Shaping a nanobody against a bacterial PTS EIIA domain

A tryptophan sits in a loop of our target, a bacterial PTS EIIA type-2 domain-containing protein, and the starting nanobody lays a phenylalanine and a proline against it. Every structure and binding outcome here comes from computation, with nothing measured in an assay.

The target: MINDIKWVQAQREATDWRQAVEIATRPLVAYGAAQPCYVNGIIENTLNWGPYYLIAPGIALPHARPEQGANYNQVSITTLRTPVAFGNEECDPVWLLLCVSATDPRQRTYFDHSAHQPVY

The starting nanobody: QVQLVESGGGLVQAGGSLRLSCAASGRTFGLVIMAWFRQAPGKEREFVAAVLVIGHIPYADSVKGRFTISRDNAKNTVFLQMNSLKPEDTAVYYCAALELTLRAGSFEYYLYWGQGTQVTVSS

Here is the predicted structure of the unmutated complex.
């Protein structure tokens, strides 16, 4: 999946979460995995539902529904020189974006439940 | 499934060094990132350093120049060499791994955490 450097963007600078999403989506659009409108879908979903794609401290998986412009399954990796806030106290600030284009709307998040929360 | 085991924590004087290890076992061929996080008492867990599958190595600004992450490709083991340690580096250090897999037009991701290893830096 991530088998080519064209999907990787290192040490980029973004002023806010919208620009971070725009930057992270660029390789997907440039190489046809997503349509240009896909980034707008991610932004609109974030404004309507909050940053639902934050999965761990500093890590986001920005994505939208397939009908919002996904052409084929692909992931881009973007690291930020200066982390940016997305508005989630537990996960902010974000330094790593794995922007996902997926043609199946059912994306699953799995955590190892055997790992203990340090705050008990 | 993937299990992560950290080791190498301990008590050290300021200015000293420690080397942490994280060994990944199980079905490790889908791991795209191995990373170190840390959590000080009463604070949020924060990113420290990562090794991406394509060799890119980001560091948090607070540790650049002092910490070095490396990977043993043969064993799926990641090391964190911590030099010039400061009292503010005191935390539980966690190894994390992100698995990404593509299945029949969908993808799945799993985030795995180790149990953590305590690092205490005395002034």
């Amino acid at each position: 999946m991530i088998n080519d450097i064209k999907w990787v963007q290192a040490q980029r600078e973004a002023t806010d979460w919208r620009q971070a999403v725009e930057i992270a989506t660029r390789p997907l659009v440039a190489y046809g995995a997503a349509q240009p409108c896909y980034v707008n879908g991610i932004i609109e979903n974030t404004l309507n539902w909050g940053p639902y794609y934050l999965i761990a401290p500093g890590i986001a998986l920005p994505h939208a529904r397939p009908e919002q412009g996904a052409n084929y399954n692909q992931v881009s990796i973007t690291t930020l020189r200066t982390p940016v806030a997305f508005g989630n106290e537990e996960c902010d600030p974000v330094w790593l974006l794995l922007c996902v284009s997926a043609t199946d709307p059912r994306q699953r998040t799995y955590f190892d439940h055997s790992a203990h929360q340090p705050v008990y | 499934q993937v299990q992560l085991v950290e080791s190498g924590g301990g008590l050290v004087q300021a200015g000293g060094s420690l080397r942490l290890s994280c060994a990944a076992s199980g079905r490790t061929f889908g791991l795209v990132i191995m990373a170190w996080f840390r959590q000080a008492p009463g604070k949020e867990r924060e990113f420290v350093a990562a090794v991406l599958v394509i060799g890119h190595i980001p560091y948090a600004d607070s540790v650049k120049g002092r910490f070095t992450i490396s990977r043993d490709n043969a064993k799926n083991t990641v090391f964190l060499q911590m030099n010039s340690l400061k009292p503010e580096d005191t935390a539980v250090y966690y190894c994390a791994a992100l698995e990404l897999t593509l299945r029949a037009g969908s993808f799945e991701y799993y985030l795995y955490w180790g149990q953590g290893t305590q690092v205490t830096v005395s002034s």

That tryptophan is the target's W95. Numbering runs sequentially along each chain, without an antibody scheme. Substitutions are always in the binder, and each step is compared with the template, the best design so far.

1. Would Y110F+Y112R, in CDR3, make the binder hold the target any differently? No, predicted binding is essentially the same, and the template stays. Phenylalanine packs against the target's Y110 as tyrosine did. The arginine turns a glancing contact with the target's D112 into a salt bridge, without evident benefit.

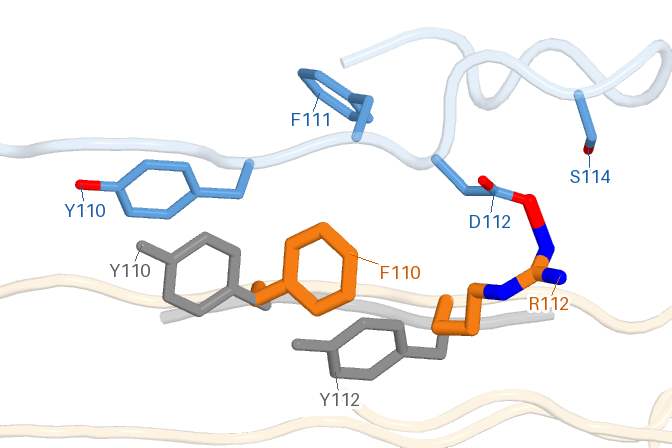
Y110F+Y112R beside the target's Y110 and D112, with old side chains gray, new ones orange and target residues blue. Dashes in these pictures mark polar contacts in a single prediction; the description keeps to bonds found in a majority of the models.

2. Would L100I+Y110I disrupt binding? No, modelled binding looks undisturbed, and we keep the template. In CDR3, I100 only grazes the target's V75, where leucine packed, while I110 still meets the target's Y110. An aromatic ring seems optional at binder position 110.

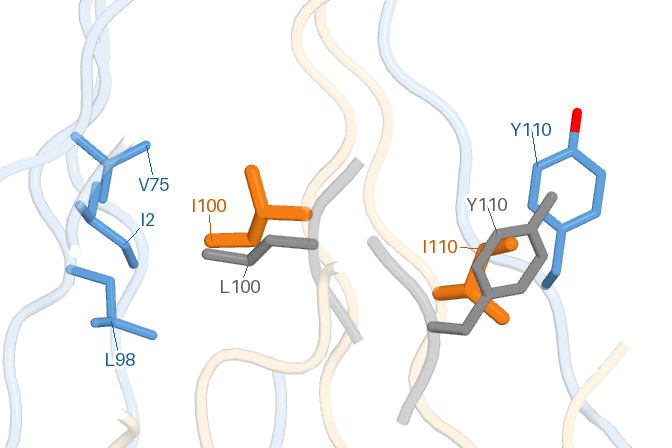
L100I+Y110I with the target's V75, L98 and Y110.

3. Does G105E+Y110K improve the fit? No, predicted binding is about unchanged, so neither is kept. E105 gives up glycine's backbone hydrogen bond to the target's D104, and K110 finds no steady partner. The backbone of the binder's R103 gains a bond to the target's N73, perhaps compensating.

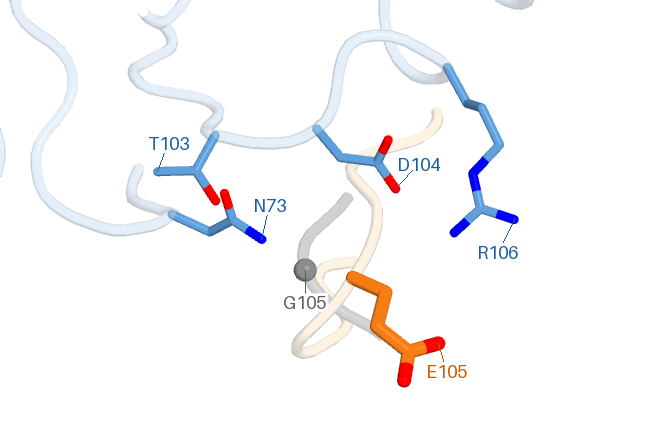
G105E near the target's N73 and D104.

4. Does L52V+L111R push affinity up or down? Down, by prediction, and the pair is dropped. In the template, CDR2's L52 rests on the target's I77, and CDR3's L111 on the target's F111. Shortening one and charging the other could spoil hydrophobic packing, but the variant cannot be placed reliably enough to tell.

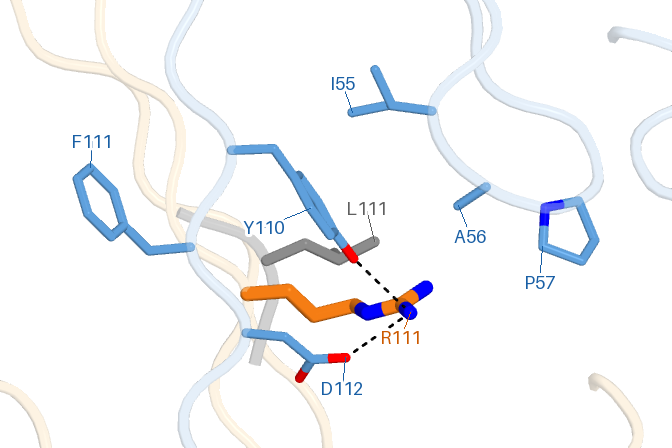
L111R with the target's I55, Y110 and F111.

5. Plainly, does P58F+F107M help or harm? It harms predicted binding, and we discard it. CDR2's F58 keeps the target's W95 but loses T79, as does the binder's H56. CDR3's M107 keeps the target's V100 but loses Q107. Both remain hydrophobic, so shape may be the trouble.

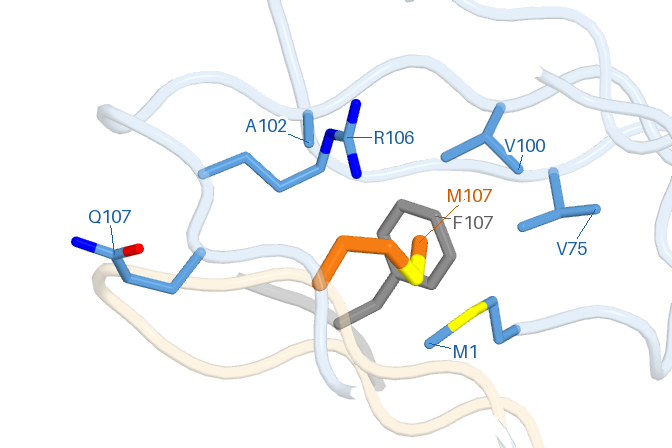
F107M near the target's V100 and Q107.

6. Should we expect P58R+L102I to boost binding? Yes, a boost is predicted, and this becomes the template. R58 still packs on the target's W95 and adds hydrogen bonds to the backbone of its L80 and R81. Arginine suits such a spot, with a long stem for the ring and a tip that donates to carbonyls. CDR3's I102 retains leucine's target partners, M1 and N73. The pose also shifts, bringing the binder's F107 onto the target's M1 and V75, so the credit cannot be divided.

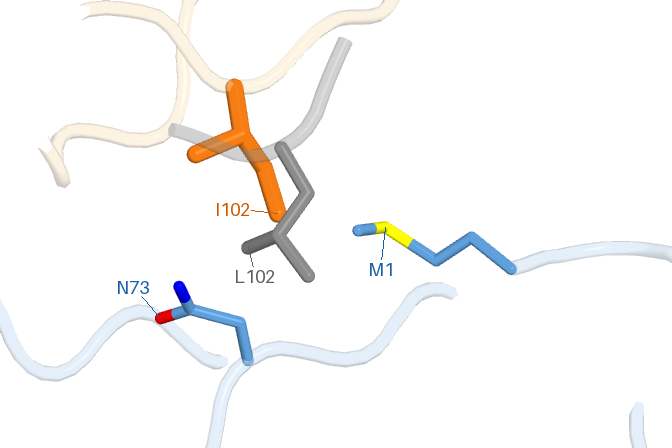
L102I against the target's M1 and N73.

7. Would H56G+Y110R change how the binder holds on? Yes, it is predicted to bind more strongly, and both carry forward. CDR2's H56 was by now only brushing the target's A10, so glycine sacrifices little. R110 packs on the target's Y110 as before. Elsewhere, the target's R108 gains a salt bridge to the binder's E108 and a backbone bond to its F107, so the benefit may be indirect.

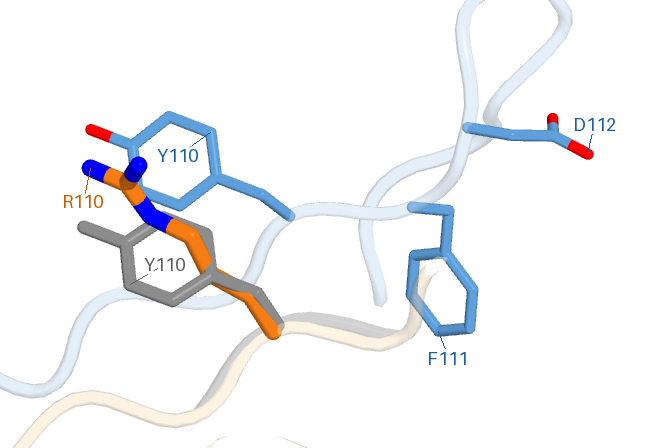
Y110R beside the target's Y110, F111 and D112.

8. Would Y109R+R110P disrupt binding? Yes, severely in the model, and the template stands. The binder's Y109 packed on the target's I55, L61 and T109 and made a backbone bond to its Y110; arginine keeps only L61. P110 has no steady contact. A charge on a hydrophobic patch and a proline restricting the backbone are both plausible causes.

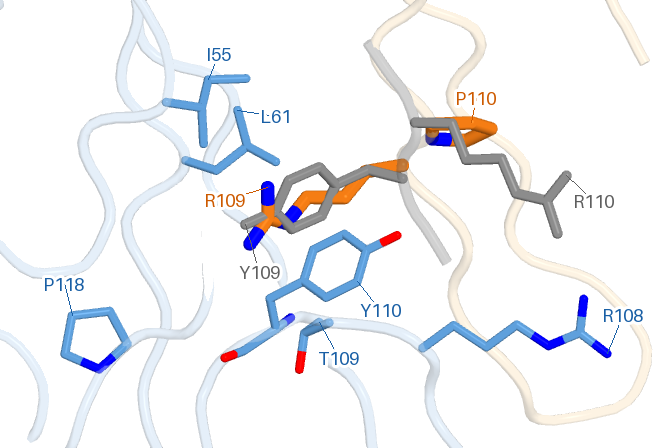
Y109R+R110P with the target's I55, L61, T109 and Y110.

9. Does R110W+L111V improve complementarity? No, predicted binding worsens, and we leave it behind. W110 adds packing on the target's R108, and V111 settles on the target's I55, which leucine only skimmed. But the pose moves, and the binder's F107 and Y109 lose their backbone bonds to the target, which may outweigh the added packing.

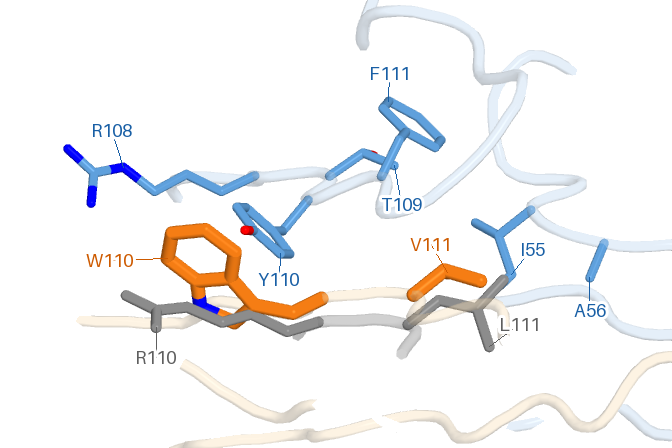
R110W+L111V near the target's I55, R108 and Y110.

10. Which way does G105E+E108S move affinity? Up, the model says, and we have a new template. Serine abandons the salt bridge to the target's R108, and E105 merely grazes the target's N73. Meanwhile, the binder's V32 gains the target's I2, I102 reaches the target's V75, and R103 bonds through its backbone to N73. That bond also accompanied G105E in step 3, without a net gain, so CDR3 may be reseating in a way that pays only in this context.

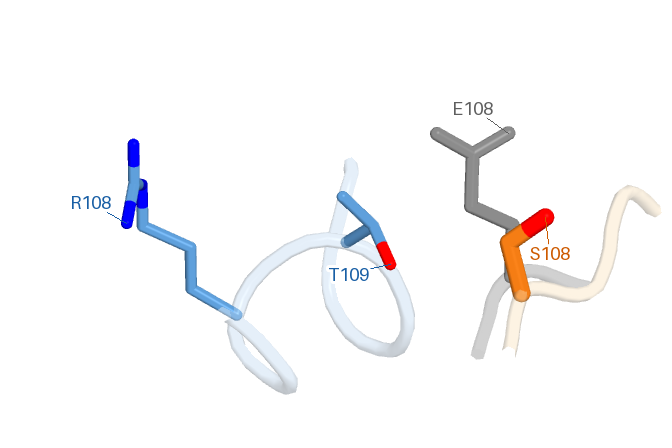
E108S beside the target's R108 and T109.

11. Does L52K+I102V help or harm? It harms predicted binding greatly and is rejected. L52, which now packs on the target's W95, becomes a lysine that hardly reaches the target's I77 and T79. The shorter V102 keeps the target's M1 and N73 but loses V75. Either loss of hydrophobic contact could matter.

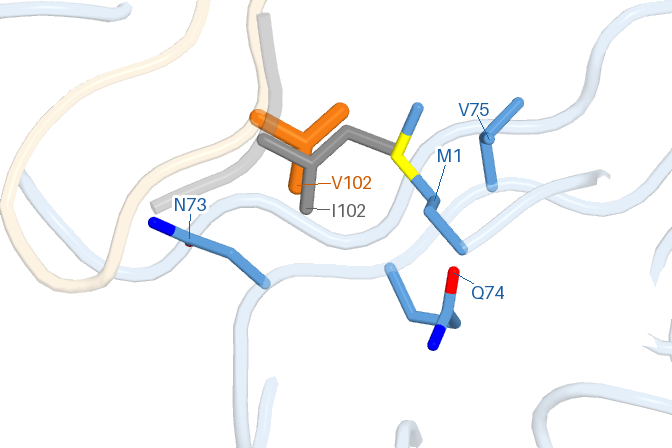
I102V with the target's M1, N73 and V75.

12. Can we expect a boost from I102P+Y109F? No, expect a steep decline, and the template stays. F109 adds the target's V100 and T109 to L61, but P102 keeps only the target's M1. The pose shifts, and the binder's R103 and S106 lose their backbone bonds to the target's N73, suggesting that proline distorts this stretch.

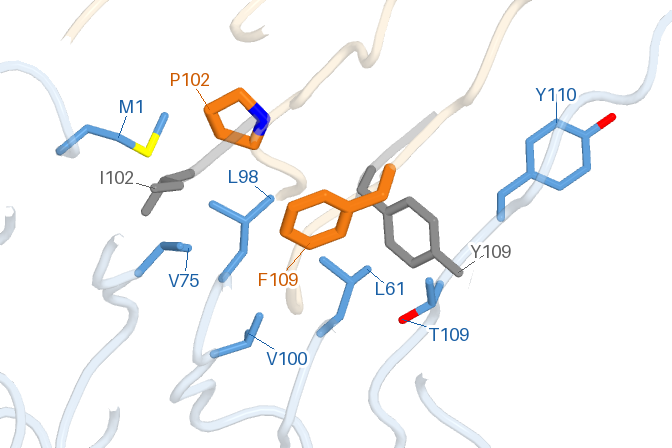
I102P+Y109F among the target's M1, L61, V75 and V100.

13. Would L31I+R58N alter binding at all? Yes, it is predicted to be far weaker, and neither is adopted. CDR1 position 31 has no steady contact before or after. N58 keeps the target's W95 but loses the bonds to the backbone of its L80 and R81. Asparagine's shorter reach is the likelier cause, though it is not tested alone.

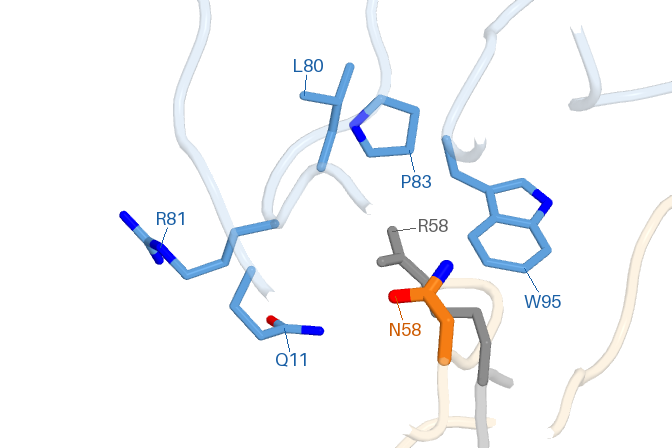
R58N near the target's L80, R81 and W95.

14. Would I54Q+S106K disrupt the interface? Yes, modelled binding suffers, so we keep the template. CDR2's Q54 stays on the target's V8 and trades packing on N3 for a hydrogen bond to the backbone of I2. CDR3's K106 loses serine's backbone bond to the target's N73. The new bond apparently fails to repay these losses.

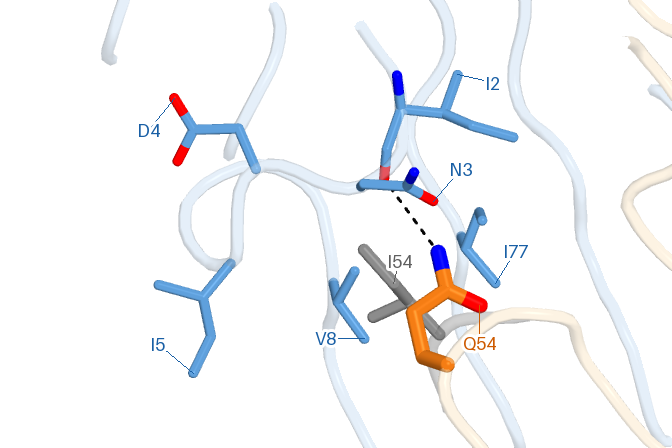
I54Q with the target's I2, N3 and V8.

15. Does L98F+A104P make a better fit? No, predicted binding worsens, and the pair is set aside. In CDR3, F98 adds the target's I59 to I55, while P104 skims the target's N73 as alanine did. The contacts do not explain the decline.

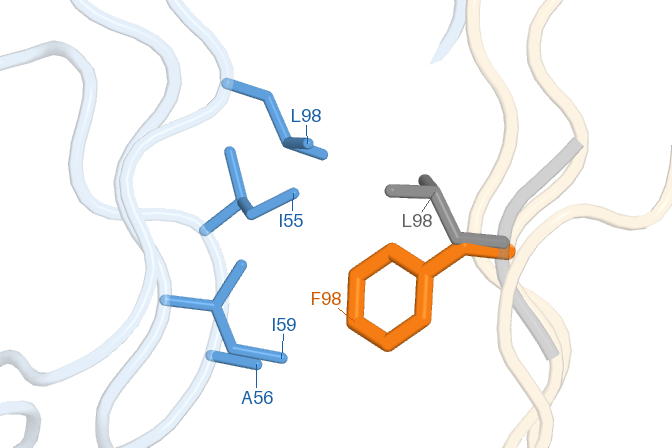
L98F against the target's I55 and I59.

16. Does I102Y+L111W send affinity up or down? Far down, as computed, and the template holds. Y102 leaves the target's M1 but bonds to the backbone of its Q74 and S101; W111 packs on the target's I55, A56 and I59. Yet the binder's V32, I54 and R58 lose contacts with the target's I2, N3 and R81, respectively. The added bulk may pry those regions away.

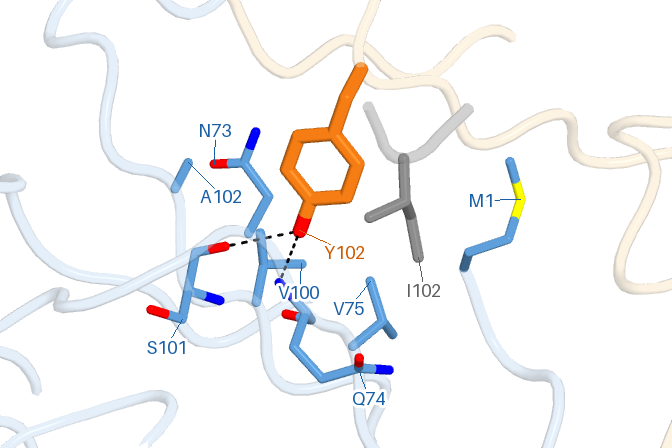
I102Y with the target's M1, Q74, V75 and S101.

17. Is L52M+Y109V a help or a harm? Neither, really, by prediction, and the template stays. M52 keeps the target's W95. V109 keeps the target's L61 and restores a backbone bond to its Y110. These hydrophobic replacements seem adequate together.

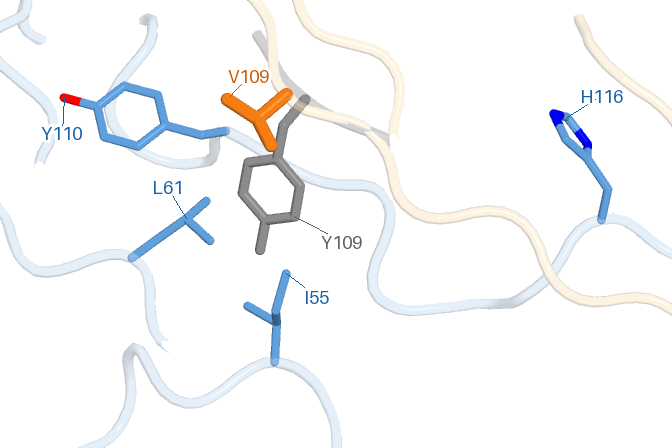
Y109V near the target's L61 and Y110.

18. Should R58K+I102R boost binding? No, a sharp fall is predicted, and we discard it. K58 preserves arginine's contacts with the target's L80, R81 and W95. R102 keeps the target's M1 and N73 but loses V75. Suspicion falls on a charge between hydrophobic residues, although lysine is not cleared.

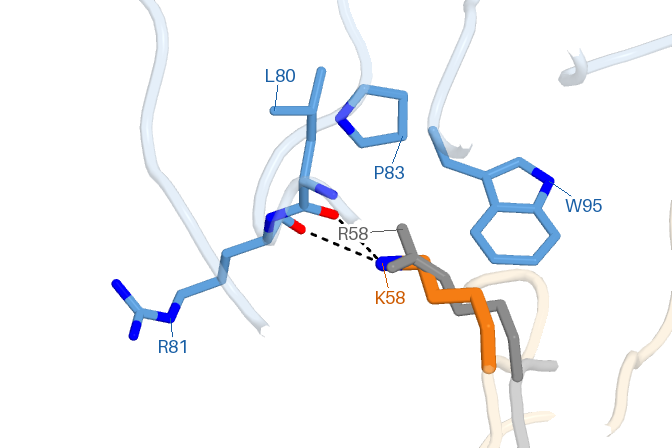
R58K beside the target's L80, R81 and W95.

The best design is the template from step 10, carrying H56G+P58R+L102I+G105E+E108S+Y110R. It is predicted to bind far better than the start, with a confidently modelled interface.

Its sequence: QVQLVESGGGLVQAGGSLRLSCAASGRTFGLVIMAWFRQAPGKEREFVAAVLVIGGIRYADSVKGRFTISRDNAKNTVFLQMNSLKPEDTAVYYCAALELTIRAESFSYRLYWGQGTQVTVSS

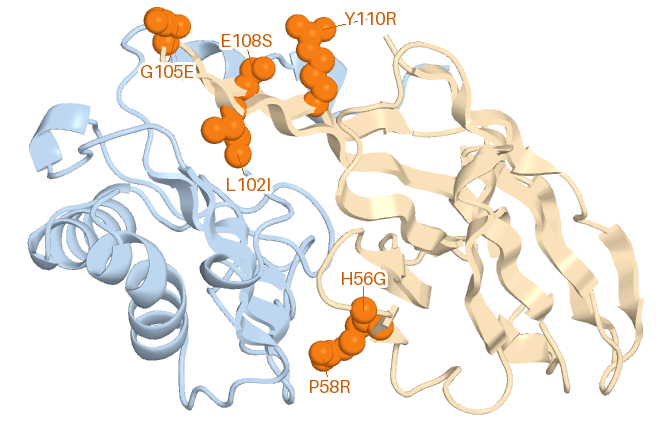
The final complex, with the target pale blue, the binder pale orange and side chains that differ from the start as orange spheres.

What does this target want? The predictions favor hydrophobic cover for its W95, from the binder's F47, A50 and L52, with methionine tolerated at 52. Beside them they favor R58, long enough to bond to the target's backbone at L80 and R81.

They also favor isoleucine at binder position 102, spanning the target's M1, N73 and V75, and backbone bonds from the binder's R103 and S106 to N73. Hydrophobic side chains fill out the interface: the binder's V32 on the target's I2, I54 on V8, L98 on I55, L100 on V75, F107 on V100, and tyrosine or valine at 109 on L61. Binder position 110 accepts several side chains, and a salt bridge to the target's D112 or R108 appears dispensable.

Since substitutions come in pairs, the warnings are inferences. The predictions disfavor charges at binder positions 52, 102 and 109, proline at 102 or 110, a short side chain at 58, and extra bulk that gains local contacts while loosening those elsewhere.